Our target was a WYL domain-containing protein from Bacillaceae, with this sequence: MVGLLNKSLYEKEKIMIYYIDSDGKVSQRIIRVVGIDEEKVLAYCYYRKQVRSFKLENILSCGQIKRSVGA

And we started from this 77-residue minibinder: SIAADVIRFIAIATLILASGMHDKRSVRVTRRAIRKYLRKIEKEIKGASPAERRHLRRLKKLLEELDRKYEEIERAQ

The two are predicted to dock like this:
Amino acid sequence: MVGLLNKSLYEKEKIMIYYIDSDGKVSQRIIRVVGIDEEKVLAYCYYRKQVRSFKLENILSCGQIKRSVGA
Amino acid sequence: SIAADVIRFIAIATLILASGMHDKRSVRVTRRAIRKYLRKIEKEIKGASPAERRHLRRLKKLLEELDRKYEEIERAQ
Repeated sequence: MVGLLNKSLYEKEKIMIYYIDSDGKVSQRIIRVVGIDEEKVLAYCYYRKQVRSFKLENILSCGQIKRSVGA
Repeated sequence: SIAADVIRFIAIATLILASGMHDKRSVRVTRRAIRKYLRKIEKEIKGASPAERRHLRRLKKLLEELDRKYEEIERAQ
């Protein structure tokens, strides 16, 4: 998890996260990380078109966005 | 409702397991969320109708089964 968040920060790449908010609602987010500290991730959220703060303790998973296999 | 939120959470947490999109940290985060939902369900059961109580107990059982799967992964890491 943290390795991919750092990769997004330094390589400026999109990643996917599953995030649980304070209401307990889980959602999938496409983000690009702009800052990381011990408690939170500051990231551009592509759907919302704005920078948002995501608590590390609420990130259920993250992953690379799968490329299309040739066509 | 709490029932709808739990169902969505179970679906996503199960998908994360099946896809292998987890590591030591993500497993701990997910297990904390499971325990939080278990506490919420137990509160809801106390005031629920017989029919809703049966539904909530089924969801509780599913969460407990999911937690056991995550626990096994956590111990193996």

The site lay across the target's strands, where Y18, I20, V26 and L60 offered a largely hydrophobic surface. G24 and K25 sat at one edge, and M1 and a short helical stretch, L56 to N58, at another. The binder met it with two helices and the loop between them. All the structures and outcomes I'll describe came from computer models, and experiments might tell a different story. I'll compare each mutant with the template, meaning the best design up to that point.

Let's begin in the binder's first helix. With I12K introduced, predicted affinity fell sharply. The isoleucine had rested against the target's Y18 and V26, and the mutant could not be placed with confidence. Lysine probably brought a long, charged side chain onto a greasy patch with nothing to balance the charge.

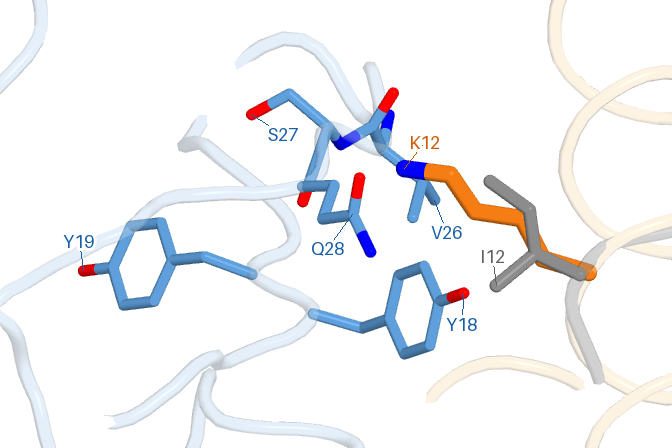
I12K laid onto the earlier design's pose near target Y18, V26 and Q28, with the old side chain gray, the new one orange and target residues blue. Dashes in these pictures mark polar contacts in a single prediction; some don't hold up in repeat predictions, and the text doesn't count them.

One turn along, the I16M complex was modelled as less tight than the template's. I16 had nestled against the target's Y18, L60 and S61, while the methionine version had no reliable pose. Methionine is also hydrophobic, but it is longer and more flexible, so shape seemed to matter here.

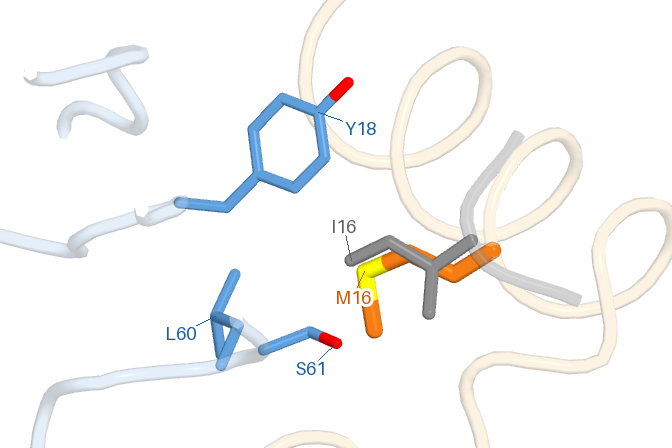
I16M beside the target's Y18, L60 and S61.

In the second helix, S26W was expected to associate far less readily. The serine had only grazed the target's M1 and L60, and with tryptophan the binding mode became uncertain. A light contact need not mean spare room, and I suspect the large ring simply didn't fit.

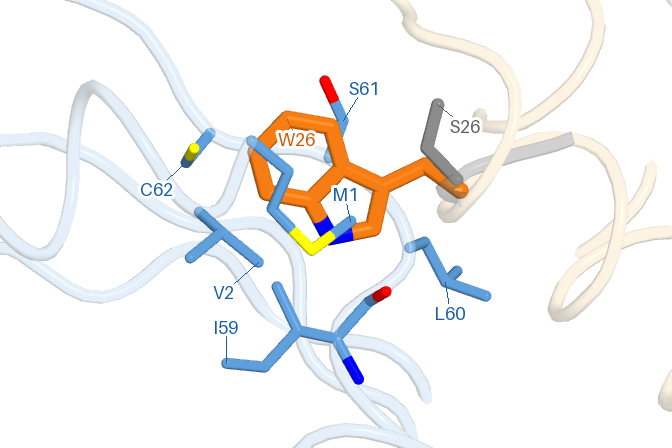
S26W laid onto the earlier design's pose, near target M1, I59, L60 and S61.

Further along that helix, A33M brought a large drop in computed affinity. Alanine had just brushed the target's I20, and no trustworthy complex emerged with methionine. A small residue there may have been what let the helix lie close to the target.

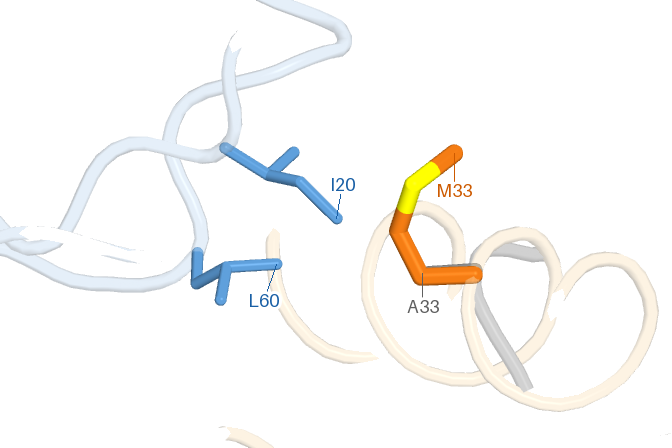
A33M with the target's I20 and L60.

Next came I16T+M21W, whose complex was predicted to be much looser. Besides I16's packing, this put at stake the binder's loop residue M21, which lay against the target's M16 and Y18 and hydrogen-bonded to S61 through its backbone. The pose was no longer dependable. Either the small, polar threonine or the bulky tryptophan could have been responsible.

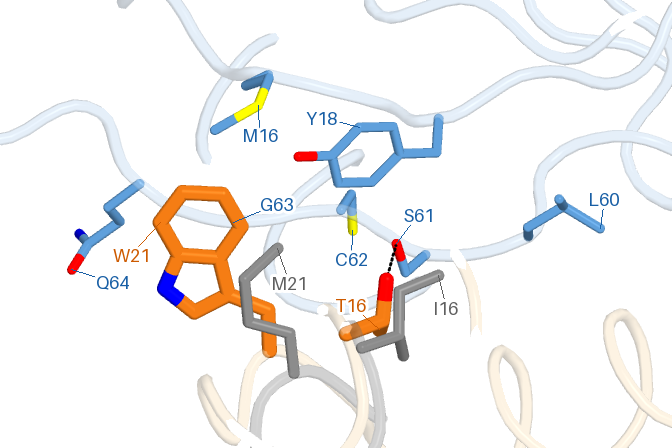
I16T+M21W near the target's M16, Y18, L60 and S61.

Another pair, R8M+K40L, was modelled to associate less readily. R8 had been in slight contact with the target's V26, and K40 with the target's D23, and the mutant found no convincing placement. Both changes removed a positive charge, but such faint contacts explained little, and I can't assign the loss to either one.

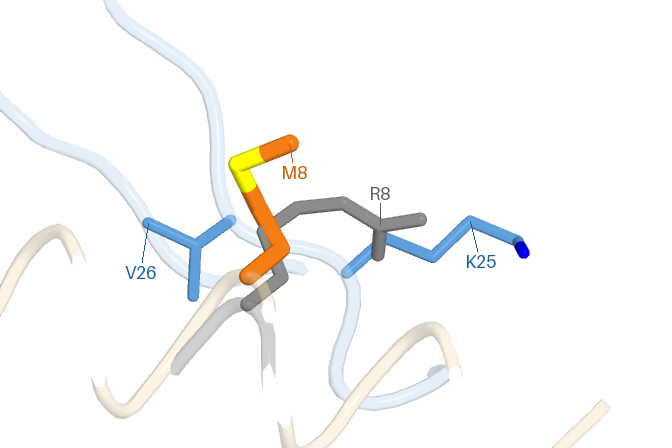
The R8M change beside the target's K25 and V26.

With F9I in the first helix, predicted affinity fell. The phenylalanine had lain across the target's V26 and L60, whereas the isoleucine mutant had no well-defined pose. Presumably a shorter, branched side chain could not cover that surface as the flat ring had.

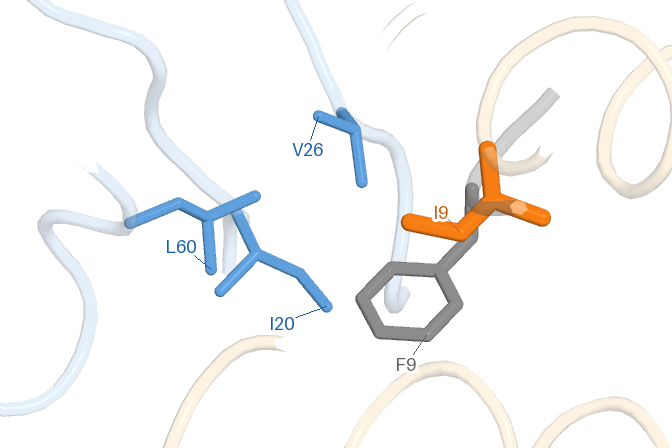
F9I among the target's I20, V26 and L60.

The R32V complex was computed to be weaker than the template's. From the second helix, arginine had leaned on the target's E57 and hydrogen-bonded to its backbone. Valine made no lasting contact, and the binder's M21 also lost its packing against target Y18. This position seemed to need reach and a hydrogen-bond donor, and valine's side chain offered neither.

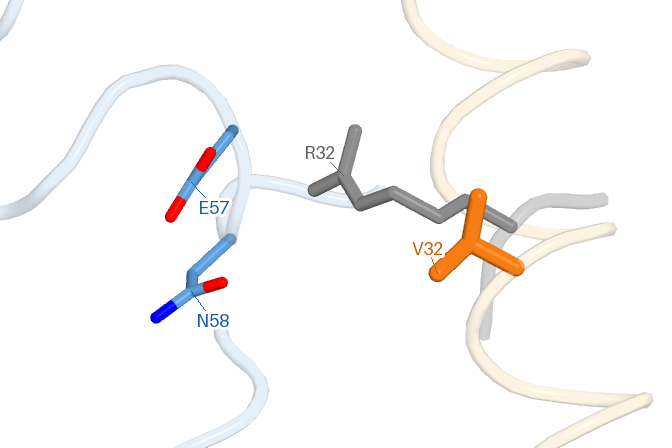
R32V next to the target's E57 and N58.

Back at position 12, I12L was expected to associate far less readily. In place of isoleucine's fit against the target's Y18 and V26, we got an unresolved pose. Leucine has the same atoms as isoleucine but branches farther from the backbone. So hydrophobicity alone was not enough, and the space probably tolerated little bulk at its far end.

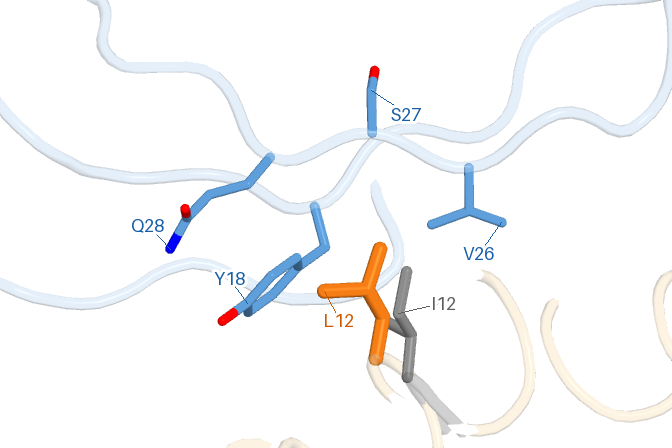
I12L near the target's Y18, V26 and Q28.

With D5E, near the start of the first helix, modelled affinity went down. The aspartate had formed a salt bridge with the target's K25. Glutamate kept the charge, yet the complex could not be modelled with confidence. Perhaps the extra methylene put the carboxylate at an awkward distance.

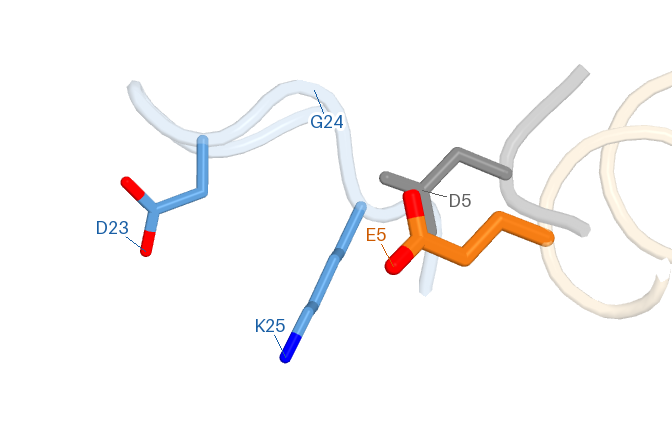
D5E with the target's D23, G24 and K25.

The K40W complex was predicted to be about as tight as the template's. Where this second-helix lysine had scarcely reached the target's D23, tryptophan settled against both D23 and G24. That added contact brought no clear benefit, perhaps because it lay at the exposed rim of the site, and the template kept its lysine.

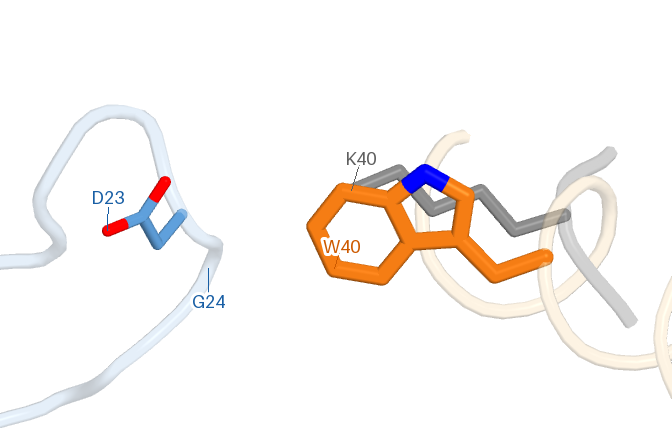
K40W beside the target's D23 and G24.

R8K was computed to associate about as readily as the template. Arginine had only skimmed the target's V26, while lysine hydrogen-bonded to that residue's backbone. Either long, positive side chain apparently served at this first-helix position, and R8 stayed.

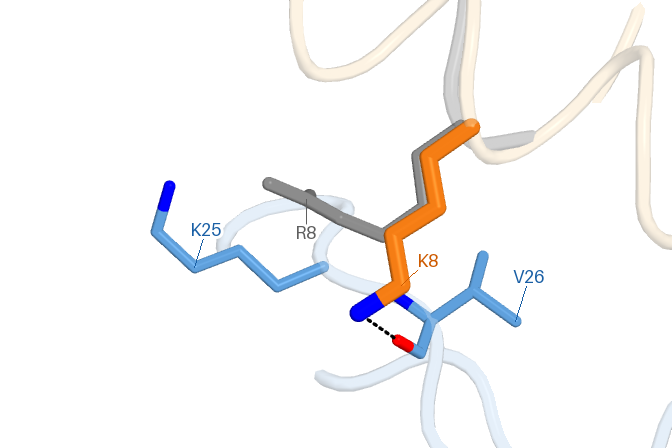
R8K beside the target's K25 and V26.

With I12V introduced, predicted affinity rose. Valine sat against the same target residues as isoleucine, Y18 and V26, so the partners alone didn't explain it. But think back to lysine and leucine. Valine keeps isoleucine's branch next to the backbone and is one carbon smaller, which would suit a cramped hydrophobic space. This mutant became the template.

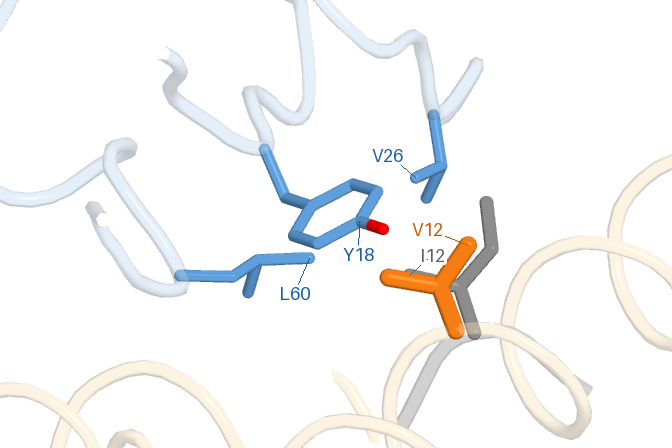
I12V among the target's Y18, V26 and L60.

On that background, the M21H complex was modelled as less tight. In this template, the steady contact of the loop methionine was its backbone hydrogen bond to the target's S61, and histidine kept it. The contacts therefore left the loss unexplained, though a stiff, polar ring may have suited the spot less than a flexible, nonpolar chain.

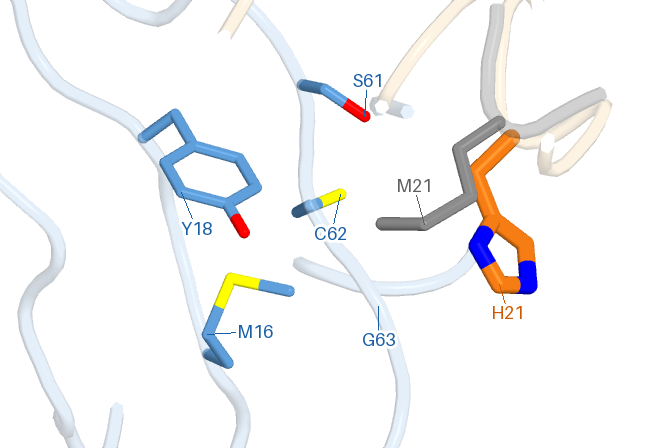
M21H near the target's M16, Y18 and S61.

D5W+T30Y was expected to associate much less readily. The first change removed the acid that paired with the target's K25. The second put a large ring on the second helix, where threonine had lightly touched the target's L60. No credible pose resulted. A lost salt bridge and crowding were both plausible, and this mutant couldn't separate them.

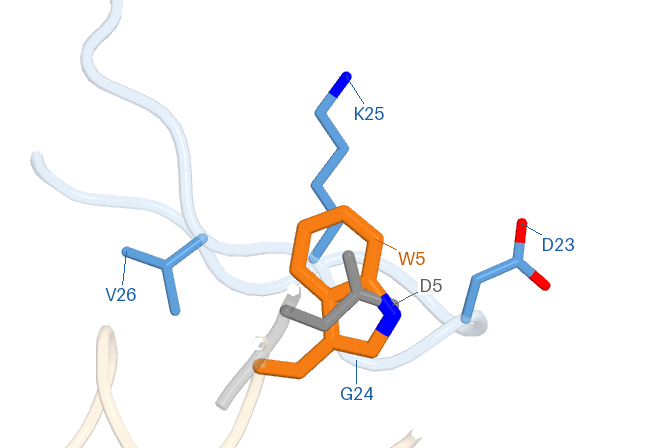
The D5W change near the target's D23, G24, K25 and V26.

With F9Y, computed affinity dropped steeply. Phenylalanine's packing on the target's V26 and L60 gave way to an uncertain placement, although tyrosine adds only a hydroxyl. That group may have been forced into nonpolar surroundings without a partner. Together with F9I, this suggested a need for a plain aromatic ring.

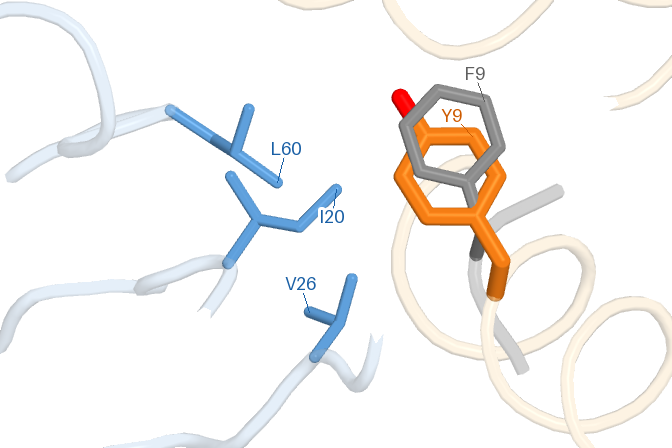
F9Y among the target's I20, V26 and L60.

The R25H complex was predicted to be tighter than the template's. At the start of the second helix, arginine had rested only on the target's M1. Histidine kept that contact, packed against L56 and E57, and hydrogen-bonded to the backbones of L56 and I59. The binder's R28 also gained a salt bridge with target E57. A compact ring able to hydrogen-bond seemed to fit this corner well, and H25 joined V12 in the template.

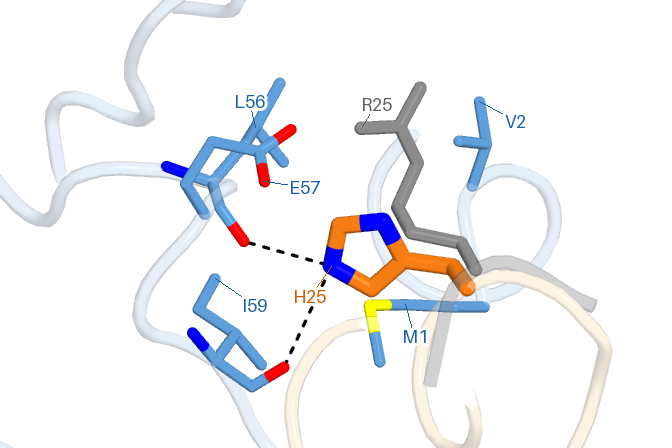
R25H with the target's M1, L56, E57 and I59.

One turn along, V29I was modelled to associate less readily. Valine had lain against the target's E57 and N58, but isoleucine held only E57. The hydrogen bonds from binder H25 to the target's I59 backbone and from binder R32 to target N58 disappeared too. The extra carbon may have propped the helix away from the surface.

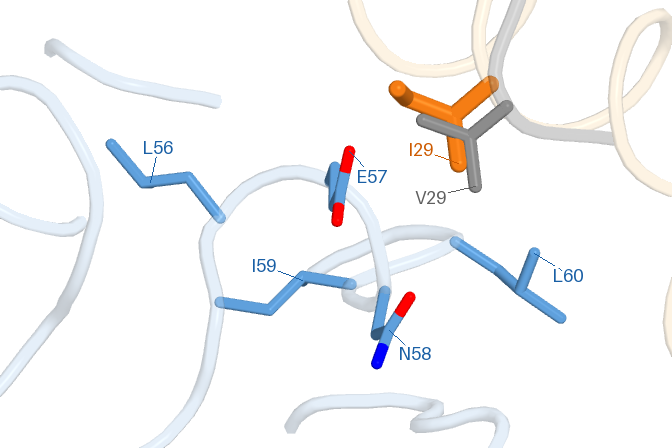
V29I alongside the target's L56, E57, N58, I59 and L60.

With I7A+Y37F introduced, predicted affinity rose. Position 7, in the first helix, had no persistent target contact before or after. In the second helix, Y37 had packed on the target's G24 and hydrogen-bonded to its backbone. Phenylalanine gave up that bond, stayed on G24 and also reached I20, while binder D5 gained packing against target K25. Better hydrophobic contact at 37 was a tempting explanation, but neither change was tested alone. Both were kept.

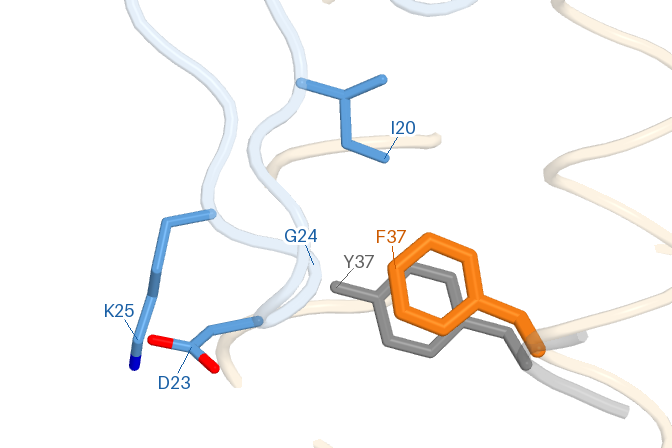
The Y37F change near the target's I20, D23, G24 and K25.

That gave us the best design overall, I7A+I12V+R25H+Y37F. It had a confidently modelled interface and was predicted to bind far better than the starting design.

Here is its sequence: SIAADVARFIAVATLILASGMHDKHSVRVTRRAIRKFLRKIEKEIKGASPAERRHLRRLKKLLEELDRKYEEIERAQ

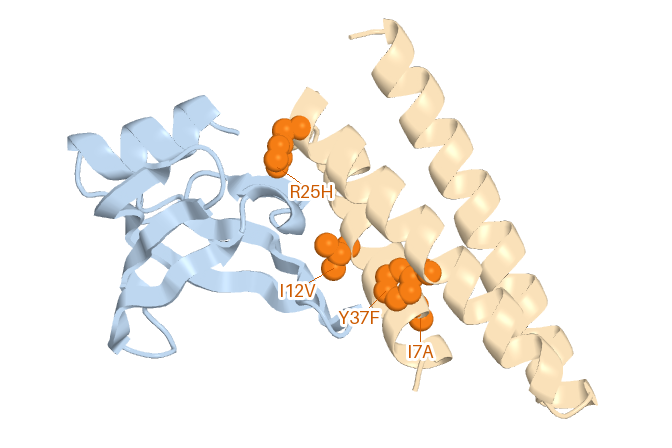
The whole final complex, with the target pale blue, the binder pale orange and the side chains that differ from the start as orange spheres.

So what did this target want from a binder? The predictions favored a closely fitted hydrophobic face on the first helix, covering the target's Y18, V26 and L60. That meant phenylalanine at 9, a small branched valine at 12 and isoleucine at 16. They also favored methionine at 21 in the loop, with its backbone bonded to target S61. Phenylalanine at 37 covered target I20 and G24, though its benefit was seen only together with I7A.

Around that core, the models preferred polar side chains of suitable length. On the binder, aspartate at 5 paired with target K25, histidine at 25 met target M1 and the L56 backbone, and arginine at 32 reached target E57. Valine at 29 fitted between those last two, against the target's E57 and N58. Binder positions 8 and 40 were more forgiving, accepting lysine and tryptophan respectively without a predicted gain.

The predictions argued against bulk at binder positions 26 and 33, against a charge at 12 and against a hydroxyl on the ring at 9. They also warned against assuming that a similar residue would do, since I12L, I16M, V29I and D5E all lowered the expected affinity.